# Designing a minibinder against a glyoxalase from Pseudomonadota

Target glyoxalase: MSQIQPVPEGYTGAIPYLTIKNAADAIEFYQKAFGAELVLRMDMPSGAVMHAEMRVGSALFMLSEQSDDWGTKSPQMLNGTPVSIMIYVPDVDALVEQAVTAGATLSMPVADQFYGDRMGCLQDPFGHNWMFSTHVEDVSEQEMSRRAEELFGQ

Starting minibinder: RLFDDDDDDEFRVHLYFDNGLPADATELERYTASRLGAEAVDLEFDNDDVDEGSTASALVVTDDGDEYVGSAEIYRDDDGRYYADFFLRRAPR

The two are predicted to dock like this:
Amino acid sequence: MSQIQPVPEGYTGAIPYLTIKNAADAIEFYQKAFGAELVLRMDMPSGAVMHAEMRVGSALFMLSEQSDDWGTKSPQMLNGTPVSIMIYVPDVDALVEQAVTAGATLSMPVADQFYGDRMGCLQDPFGHNWMFSTHVEDVSEQEMSRRAEELFGQ
Amino acid sequence: RLFDDDDDDEFRVHLYFDNGLPADATELERYTASRLGAEAVDLEFDNDDVDEGSTASALVVTDDGDEYVGSAEIYRDDDGRYYADFFLRRAPR
């Protein structure tokens, strides 16, 4: 006999829920730019995206069209967003190149960070912010402290 | 909230199966109900061997007791992923 799982498999951790102007276009963009896979899409009769779920690798995120009725607002309506979504990927160089070709704006060039990640930052055409990283070096706690002192010390 | 209250409106749902197509119709119904947040889903397929191209009549019952009726068809995308495409309307009362 099956049991209801209060936390469904694959829905662990904090899941970003993005409000988007022109969410149907955003789904196509995320597939092309990030290689995201559609998991679920529910459309209103009007064709507007009521709810969708997508995954980049194992990272699940959700999205819907902005709605006056539900009081949800896109980054374009708010003139920004305070959130960036961070995803580890196997090859950040390839992903960032693909995303920029698809129309993302590079906000921080891909580079090695002192803490052992290779990271780049993007803004998508819908105003949401993304950070993609590939872990490239295991940095010990002592070496991390040393590198941080060099950056913040004198 | 999965569905609008307008009786004449048709809703479209795309649901992907991450672990491949479920082995039988009962498992498929339970998976679909879970993913849609529905109390129950009843799918009547034309054939016992559900695969790409299979069609079903669909009944979806929401937690508040509303019923939606329509169709489902099983597809396979270019990457080999199975998904179901639903077209649903609120059942007449």
């Amino acid at each position: 006999m099956s049991q209801i799982q209060p936390v469904p498999e694959g829905y662990t951790g904090a899941i970003p829920y993005l409000t988007i102007k022109n969410a149907a276009d955003a789904i196509e963009f995320y597939q092309k730019a990030f290689g995201a896979e559609l998991v679920l899409r529910m459309d209103m009769p009007s064709g507007a995206v009521m709810h969708a779920e997508m995954r980049v690798g194992s990272a699940l995120f959700m999205l819907s069209e902005q709605s006056d009725d539900w009081g949800t607002k896109s980054p374009q309506m708010l003139n920004g967003t305070p959130v960036s979504i961070m995803i580890y990927v196997p090859d950040v160089d390839a992903l960032v190149e693909q995303a920029v070709t698809a129309g993302a704006t590079l906000s921080m060039p891909v580079a090695d960070q002192f803490y052992g990640d290779r990271m780049g930052c993007l803004q998508d055409p819908f105003g949401h912010n993304w950070m993609f990283s590939t872990h490239v070096e295991d940095v010990s706690e002592q070496e991390m402290s040393r590198r941080a002192e060099e950056l913040f010390g004198q | 909230r999965l569905f609008d209250d307008d009786d004449d409106d048709e809703f479209r749902v795309h649901l992907y199966f991450d672990n491949g197509l479920p082995a039988d119709a009962t498992e498929l119904e339970r998976y679909t109900a879970s993913r849609l947040g529905a109390e129950a889903v009843d799918l009547e397929f034309d054939n016992d061997d559900v695969d790409e191209g299979s069609t079903a009549s669909a009944l979806v019952v929401t937690d508040d007791g509303d019923e939606y009726v329509g169709s489902a068809e099983i597809y396979r995308d270019d990457d080999g992923r199975y998904y179901a495409d639903f077209f649903l309307r609120r059942a007449p009362r």

Every structure here, and the effect of every mutation, comes from computer prediction rather than measurement.

## The first strand and its neighbours

Problem: Step 1 makes R12K in the binder's first strand. What does exchanging one positive side chain for another do?

Solution: Predicted binding is essentially unchanged, and the mutation is not kept. Like arginine, K12 forms a backbone hydrogen bond with target D43, while binder F11 gains contact with target M44. Lysine preserves both the charge and the strand pairing, which probably explains the tolerance.

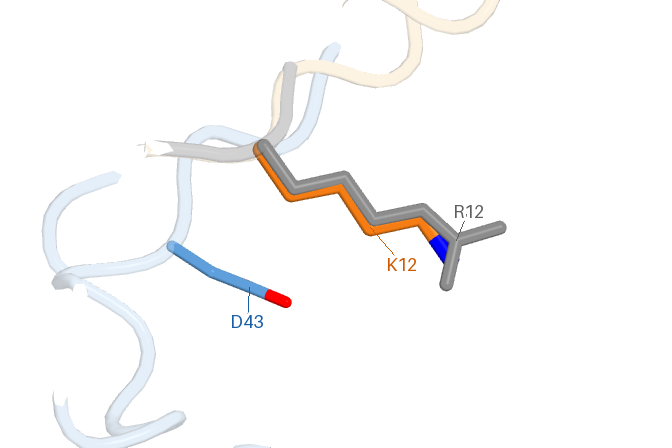
R12K is shown beside target D43, with the old side chain in gray, the new one in orange and target residues in blue. These views use one predicted model apiece and draw its polar contacts as dashes; the text goes by what most predictions agree on, which may be fewer bonds.

Problem: Step 2 combines R1N+V13M+R81L, at the binder's N-terminus and in its first and sixth strands. How does it fare?

Solution: The variant is expected to be a much weaker binder. Previously, R1 lay against target W70, V13 against target M42, and R81 against target E37 while hydrogen bonding to the target's L38 backbone. Now the binder has no reliable placement, so new contacts cannot be read and no single mutation can be blamed.

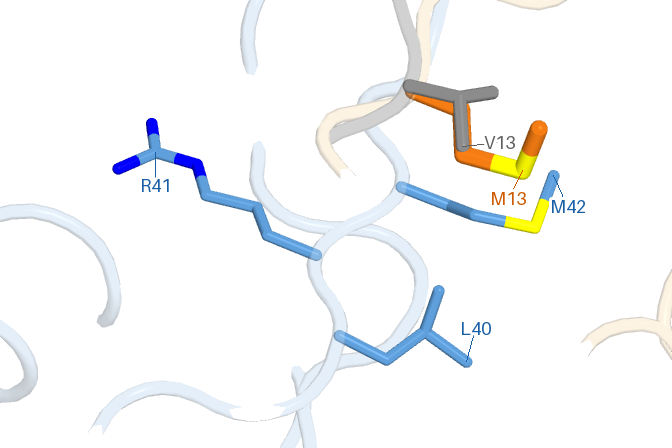
V13M is shown with target L40, R41 and M42.

Problem: Step 3 tries F11N in the first strand. What follows when a small amide replaces an aromatic ring?

Solution: Predicted binding is much weaker. F11 rests against target P45, whereas N11 only grazes target D43 and P45. Aromatic rings pack well on proline, and a short polar side chain is probably a poor substitute.

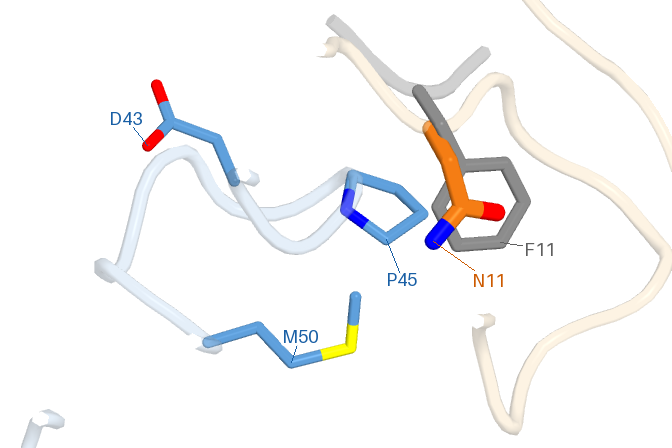
F11N is shown with target D43, P45 and M50.

Problem: Step 4 makes Y16H+R30Y+R81K, in the first strand, first helix and sixth strand. What is the result?

Solution: This design is predicted to bind much worse. H16 keeps tyrosine's packing and backbone hydrogen bond with target V39 but loses target L38, which binder H14 now touches. K81 forms a salt bridge with target E37 in place of arginine's packing there and its hydrogen bond to the L38 backbone. Binder D18 also ends up near the like-charged E37, while position 30 has no lasting contact either way. Any of these shifts around L38 and E37 could contribute.

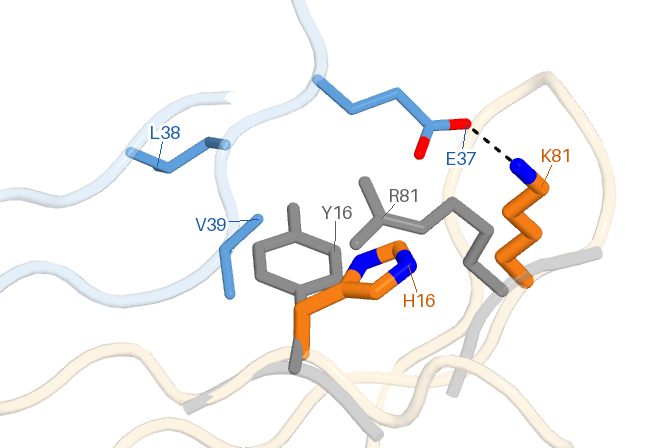
Y16H and R81K are shown with target E37, L38 and V39.

Problem: Step 5 introduces H14I in the middle of the first strand. How does a branched hydrocarbon compare with histidine?

Solution: The variant is expected to be a stronger binder and becomes the best design so far. I14 retains the backbone hydrogen bond with target R41 and adds packing against that residue. Isoleucine favors strand geometry and can lie along the hydrocarbon part of an arginine, and both properties may help.

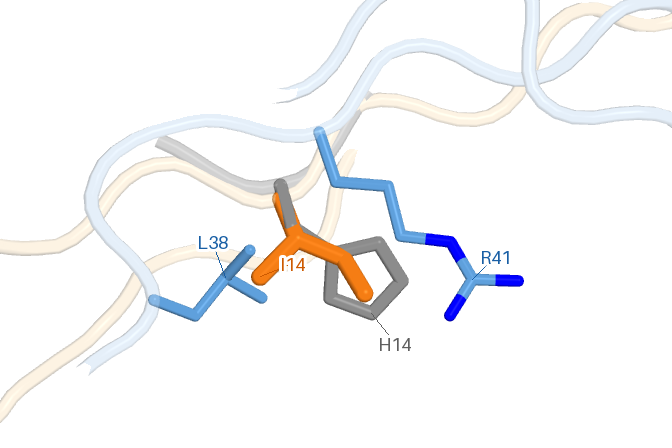
H14I is shown with target L38 and R41.

## The scaffold and the N-terminal loop

Problem: Step 6 adds T32V+Y68F+D85E, in the first helix and the fourth and sixth strands. What happens?

Solution: Predicted binding is stronger, so all three mutations join H14I in the best design so far. None of these positions holds a steady contact with the target, before or after. Elsewhere, binder R12 gains a salt bridge with target D43, though it also approaches the positive target R41. The effect may be indirect, through the binder's fold or placement, and cannot be assigned to one mutation.

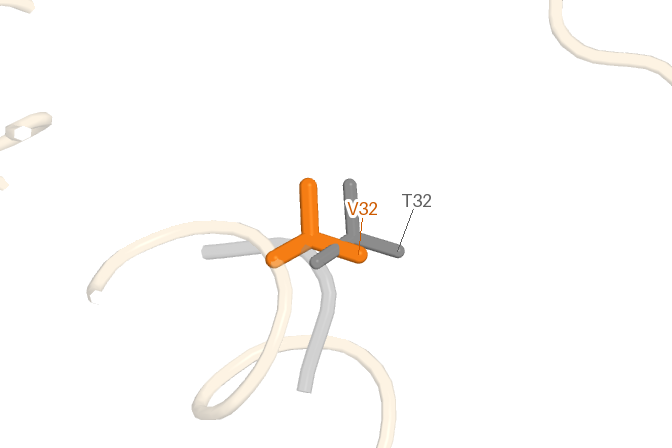
T32V is shown, with no target residue close enough to draw.

Problem: Step 7 makes V60I in the third strand. Does one extra carbon matter?

Solution: The design is predicted to bind about as well, and V60 stays. Neither side chain engages the target, and both are branched, nonpolar residues that suit a strand.

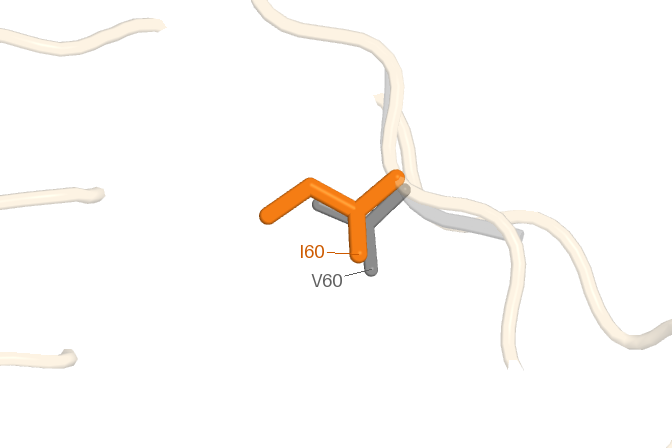
V60I is shown, with no target residue near enough to appear.

Problem: Step 8 puts D6I into the acidic N-terminal loop. What does a nonpolar residue do here?

Solution: Predicted binding stays about level, so the mutation is set aside. D6 has no stable partner, while I6 packs against target M50. Binder L2 also gains target M42 and H51, and binder F3 gains M42. The contacts do not explain why this extra packing brings no benefit.

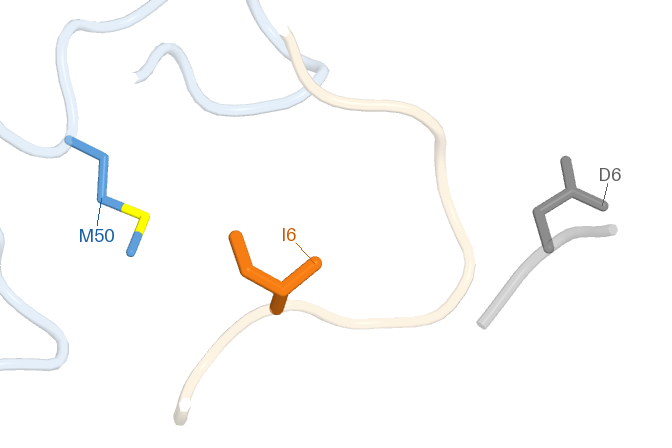
D6I is shown with target M50, with the old binder laid onto the new pose.

## The ends of the first strand and nearby positions

Problem: Step 9 combines F3W+D18W+R30K, in the N-terminal loop, the loop after the first strand and the first helix. How does it compare?

Solution: It is expected to be a far weaker binder. D18 forms a salt bridge with target R55, but W18 merely brushes target E37, L38, V39 and R55. Binder R81 also loses its hold on target E37 and the L38 backbone. W3 gains only a glancing contact with target M50, and position 30 remains unengaged. Trading the charge pair for a bulky ring is a plausible cause, although D18W is not tested alone.

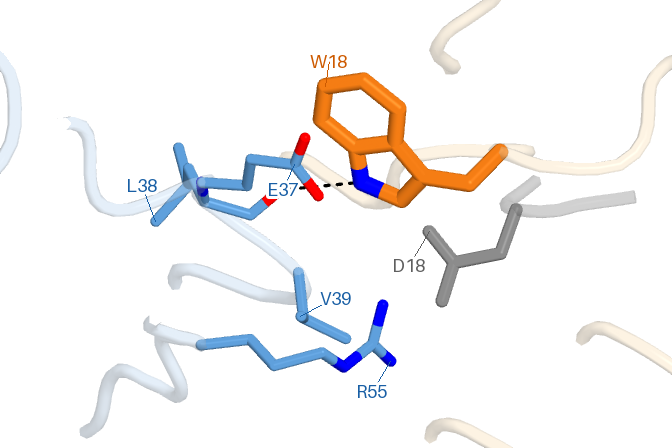
D18W is shown with target E37, L38, V39 and R55.

Problem: Step 10 tries Y75K in the fifth strand. What is the effect of a positive charge there?

Solution: Predicted binding hardly moves, and Y75 is retained. Neither residue makes a lasting contact with the target, which may be why such different side chains are tolerated.

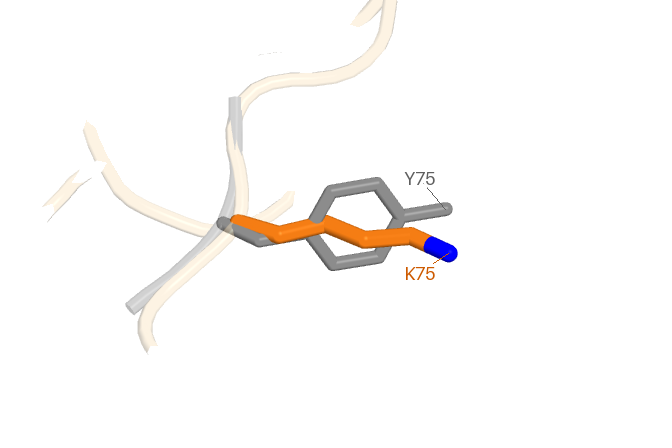
Y75K is shown, with no target residue within drawing range.

Problem: Step 11 changes three consecutive residues at the start of the first strand, E10I+F11N+R12E. What comes of it?

Solution: The variant is predicted to bind far worse. E12 keeps the backbone hydrogen bond with target D43 but turns the salt bridge into a meeting of two negative charges. N11 contacts target P45 and hydrogen bonds to the D43 backbone, while I10 packs on target M50 where E10 only skimmed target M44 and P45. Charge repulsion may contribute, but F11N was already costly alone in step 3.

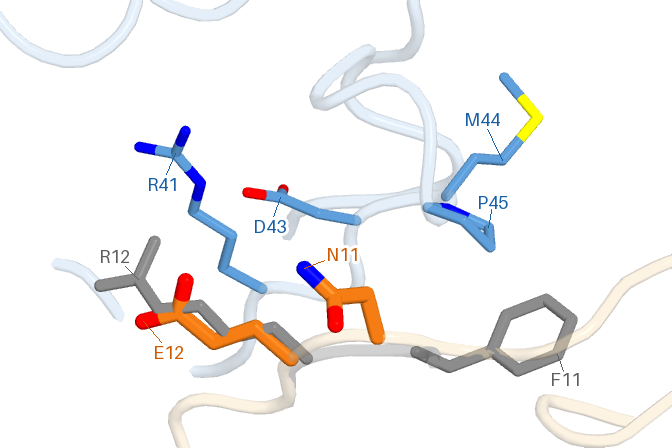
R12E and F11N are shown with target R41, D43, M44 and P45.

Problem: Step 12 makes E10D+V13D+I14F, just before and within the first strand. How does the design respond?

Solution: Predicted binding is far weaker. The best design so far has E10 lightly touching target M44 and P45, V13 against target M42, and I14 paired with target R41. The variant has no dependable pose. Aspartate suits neither a strand nor a methionine partner, making V13D a suspect, but the other mutations may share responsibility.

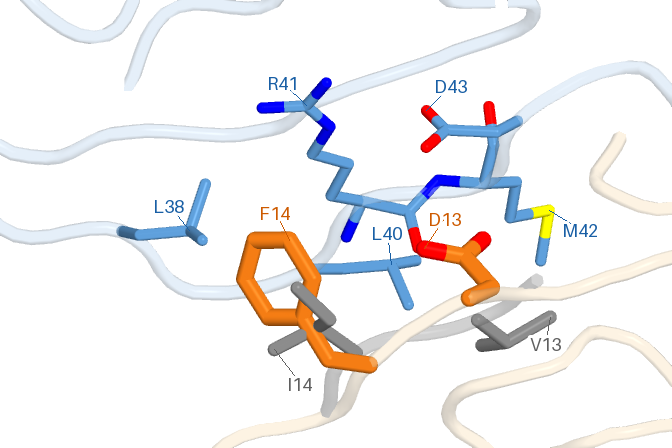
I14F and V13D are shown with target L38, L40, R41, M42 and D43, with the variant laid onto the earlier design's pose.

Problem: Step 13 tests Y16F at the far end of the first strand. What does removing the hydroxyl do?

Solution: The variant is expected to be an equally good binder and is not carried forward. Like tyrosine, F16 packs against target L38 and V39 and forms the backbone hydrogen bond with V39. The ring appears sufficient for this nonpolar patch.

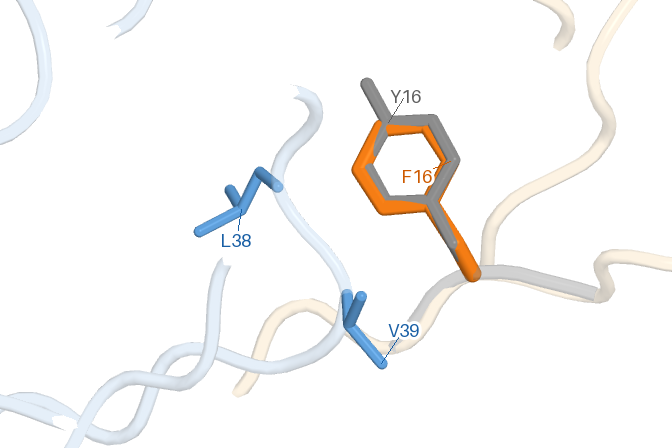
Y16F is shown with target L38 and V39.

## The loops and the second strand

Problem: Step 14 makes D6I+D7A+E39A, in the N-terminal loop and second strand. What follows from removing three negative charges?

Solution: Predicted binding is about the same, and none of the mutations is kept. As in step 8, I6 reaches target M50 and binder L2 gains target M42 and H51. Binder positions 7 and 39 have no steady contacts before or after, so these three charges seem dispensable.

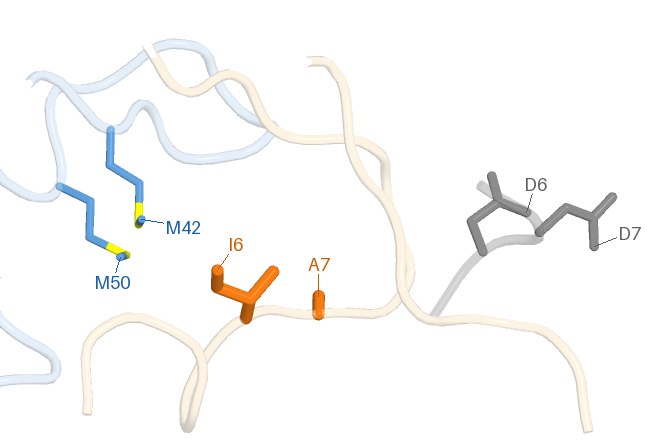
D6I and D7A are shown with target M42 and M50, with the old binder laid onto the new pose.

Problem: Step 15 swaps nonpolar residues in two loops and the second strand with F17L+L43F+V50I. Does this alter the prediction?

Solution: The design is predicted to bind much as before, so the best design so far stands. None of these binder positions engages the target in either version, and all remain hydrophobic.

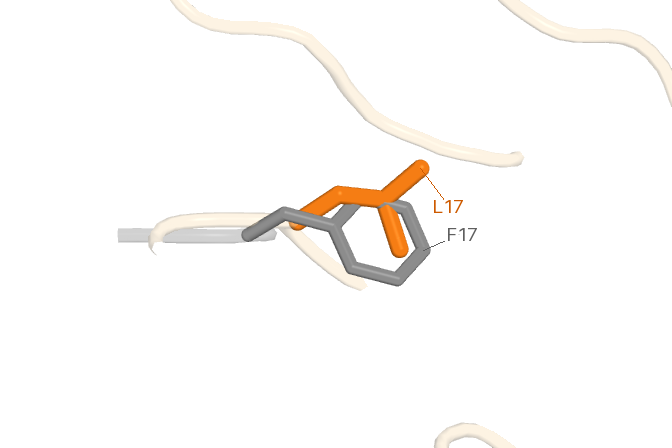
F17L is shown, with no target residue close enough to include.

## The first strand and first helix

Problem: Step 16 combines E10I+R12E, at the start of the first strand, with R35F in the first helix. How does it fare?

Solution: It is expected to be a much weaker binder. E12 again keeps its backbone hydrogen bond but sets a negative charge beside target D43, losing the salt bridge. I10 only grazes target P45, and F35 packs on target V39 where R35 lightly touched target Y11 and L40. Binder F11 is intact this time, which strengthens the case against R12E, though E10I is also common to steps 11 and 16.

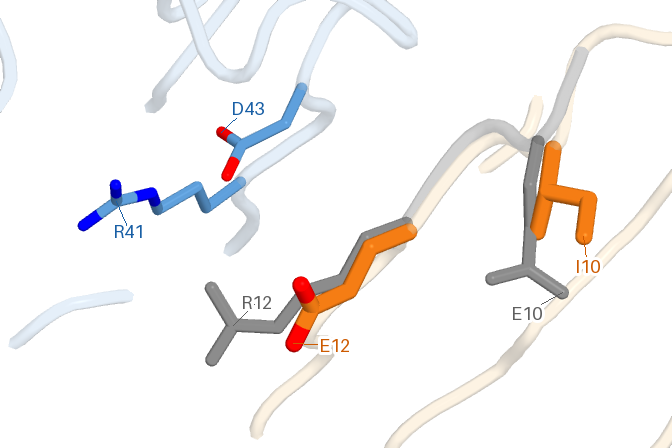
R12E and E10I are shown with target R41 and D43.

Problem: Step 17 makes I14V+Y16P in the first strand, plus L36V in the first helix. What is the outcome?

Solution: Predicted binding is much weaker. P16 still touches target V39 but loses the backbone hydrogen bond and target L38. V14 keeps its backbone bond with target R41, yet packs on L38 instead. Binder D18 loses its salt bridge with target R55, and binder R81 its packing on target E37. Position 36 stays marginal, and binder R35 gains a hydrogen bond to the V39 backbone. Proline lacks the amide hydrogen needed for strand pairing, so Y16P is a likely, though unisolated, cause.

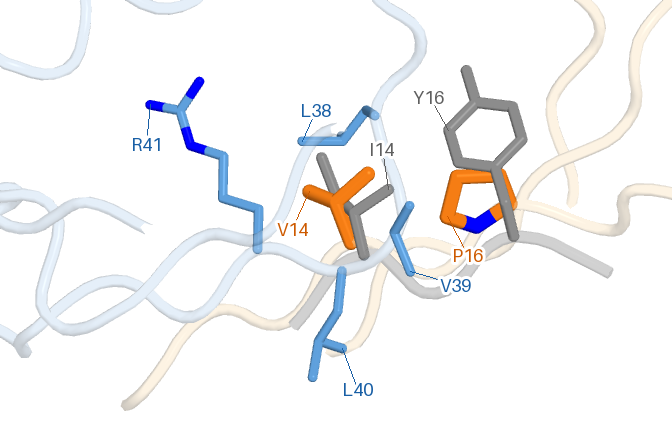
I14V and Y16P are shown with target L38, V39, L40 and R41.

Problem: Step 18 tries R12M in the first strand. What does a long, uncharged side chain do here?

Solution: The variant is predicted to bind worse. M12 keeps the backbone hydrogen bond and packs against target D43, and binder I14 gains target L38, but the salt bridge is gone. Since lysine was tolerated and both glutamate variants fared poorly, attraction to D43 seems to outweigh any repulsion from target R41.

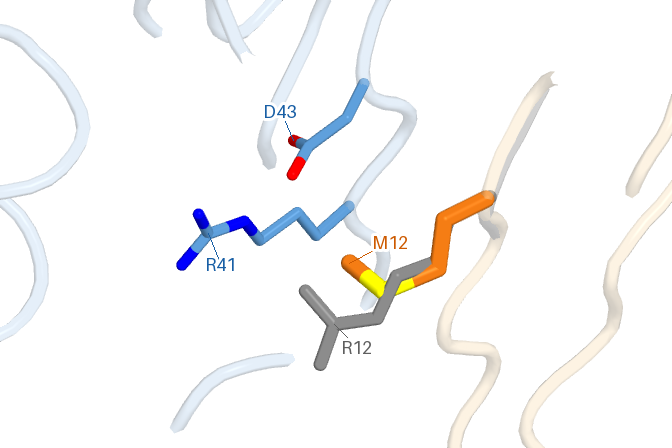
R12M is shown with target R41 and D43.

## What the target wants from a binder

The best design overall comes from step 6, carries H14I+T32V+Y68F+D85E, and is predicted to bind far better than the starting design.

Final minibinder: RLFDDDDDDEFRVILYFDNGLPADATELERYVASRLGAEAVDLEFDNDDVDEGSTASALVVTDDGDEFVGSAEIYRDDDGRYYAEFFLRRAPR

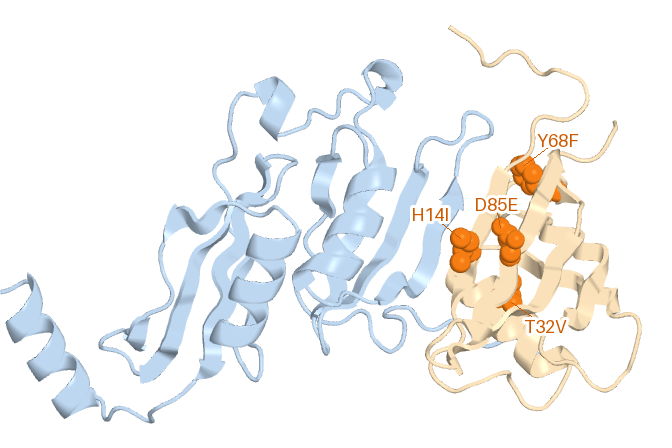
The whole final complex is shown, with the target in pale blue, the binder in pale orange and side chains that differ from the start as orange spheres.

The predictions favor a binder strand running alongside the target's strand, with backbone hydrogen bonds from binder positions 12, 14 and 16 to target D43, R41 and V39. The preferred side chains are positive at 12, isoleucine rather than histidine at 14, and tyrosine or phenylalanine at 16. Binder F11, V13 and L15 supply nonpolar packing on target P45, M42 and L40, although L15 was never varied. At the ends, binder D9 touches target P45, D18 pairs with target R55, and R81 holds target E37 and the L38 backbone.

The predictions disfavor asparagine at 11 and loss of the positive charge at 12. On the less certain evidence of combined mutations, they also argue against replacing V13, D18 or R81, and against histidine or proline at 16. Extra nonpolar contact from the N-terminal loop brings no predicted gain, whereas changes away from the interface can help indirectly.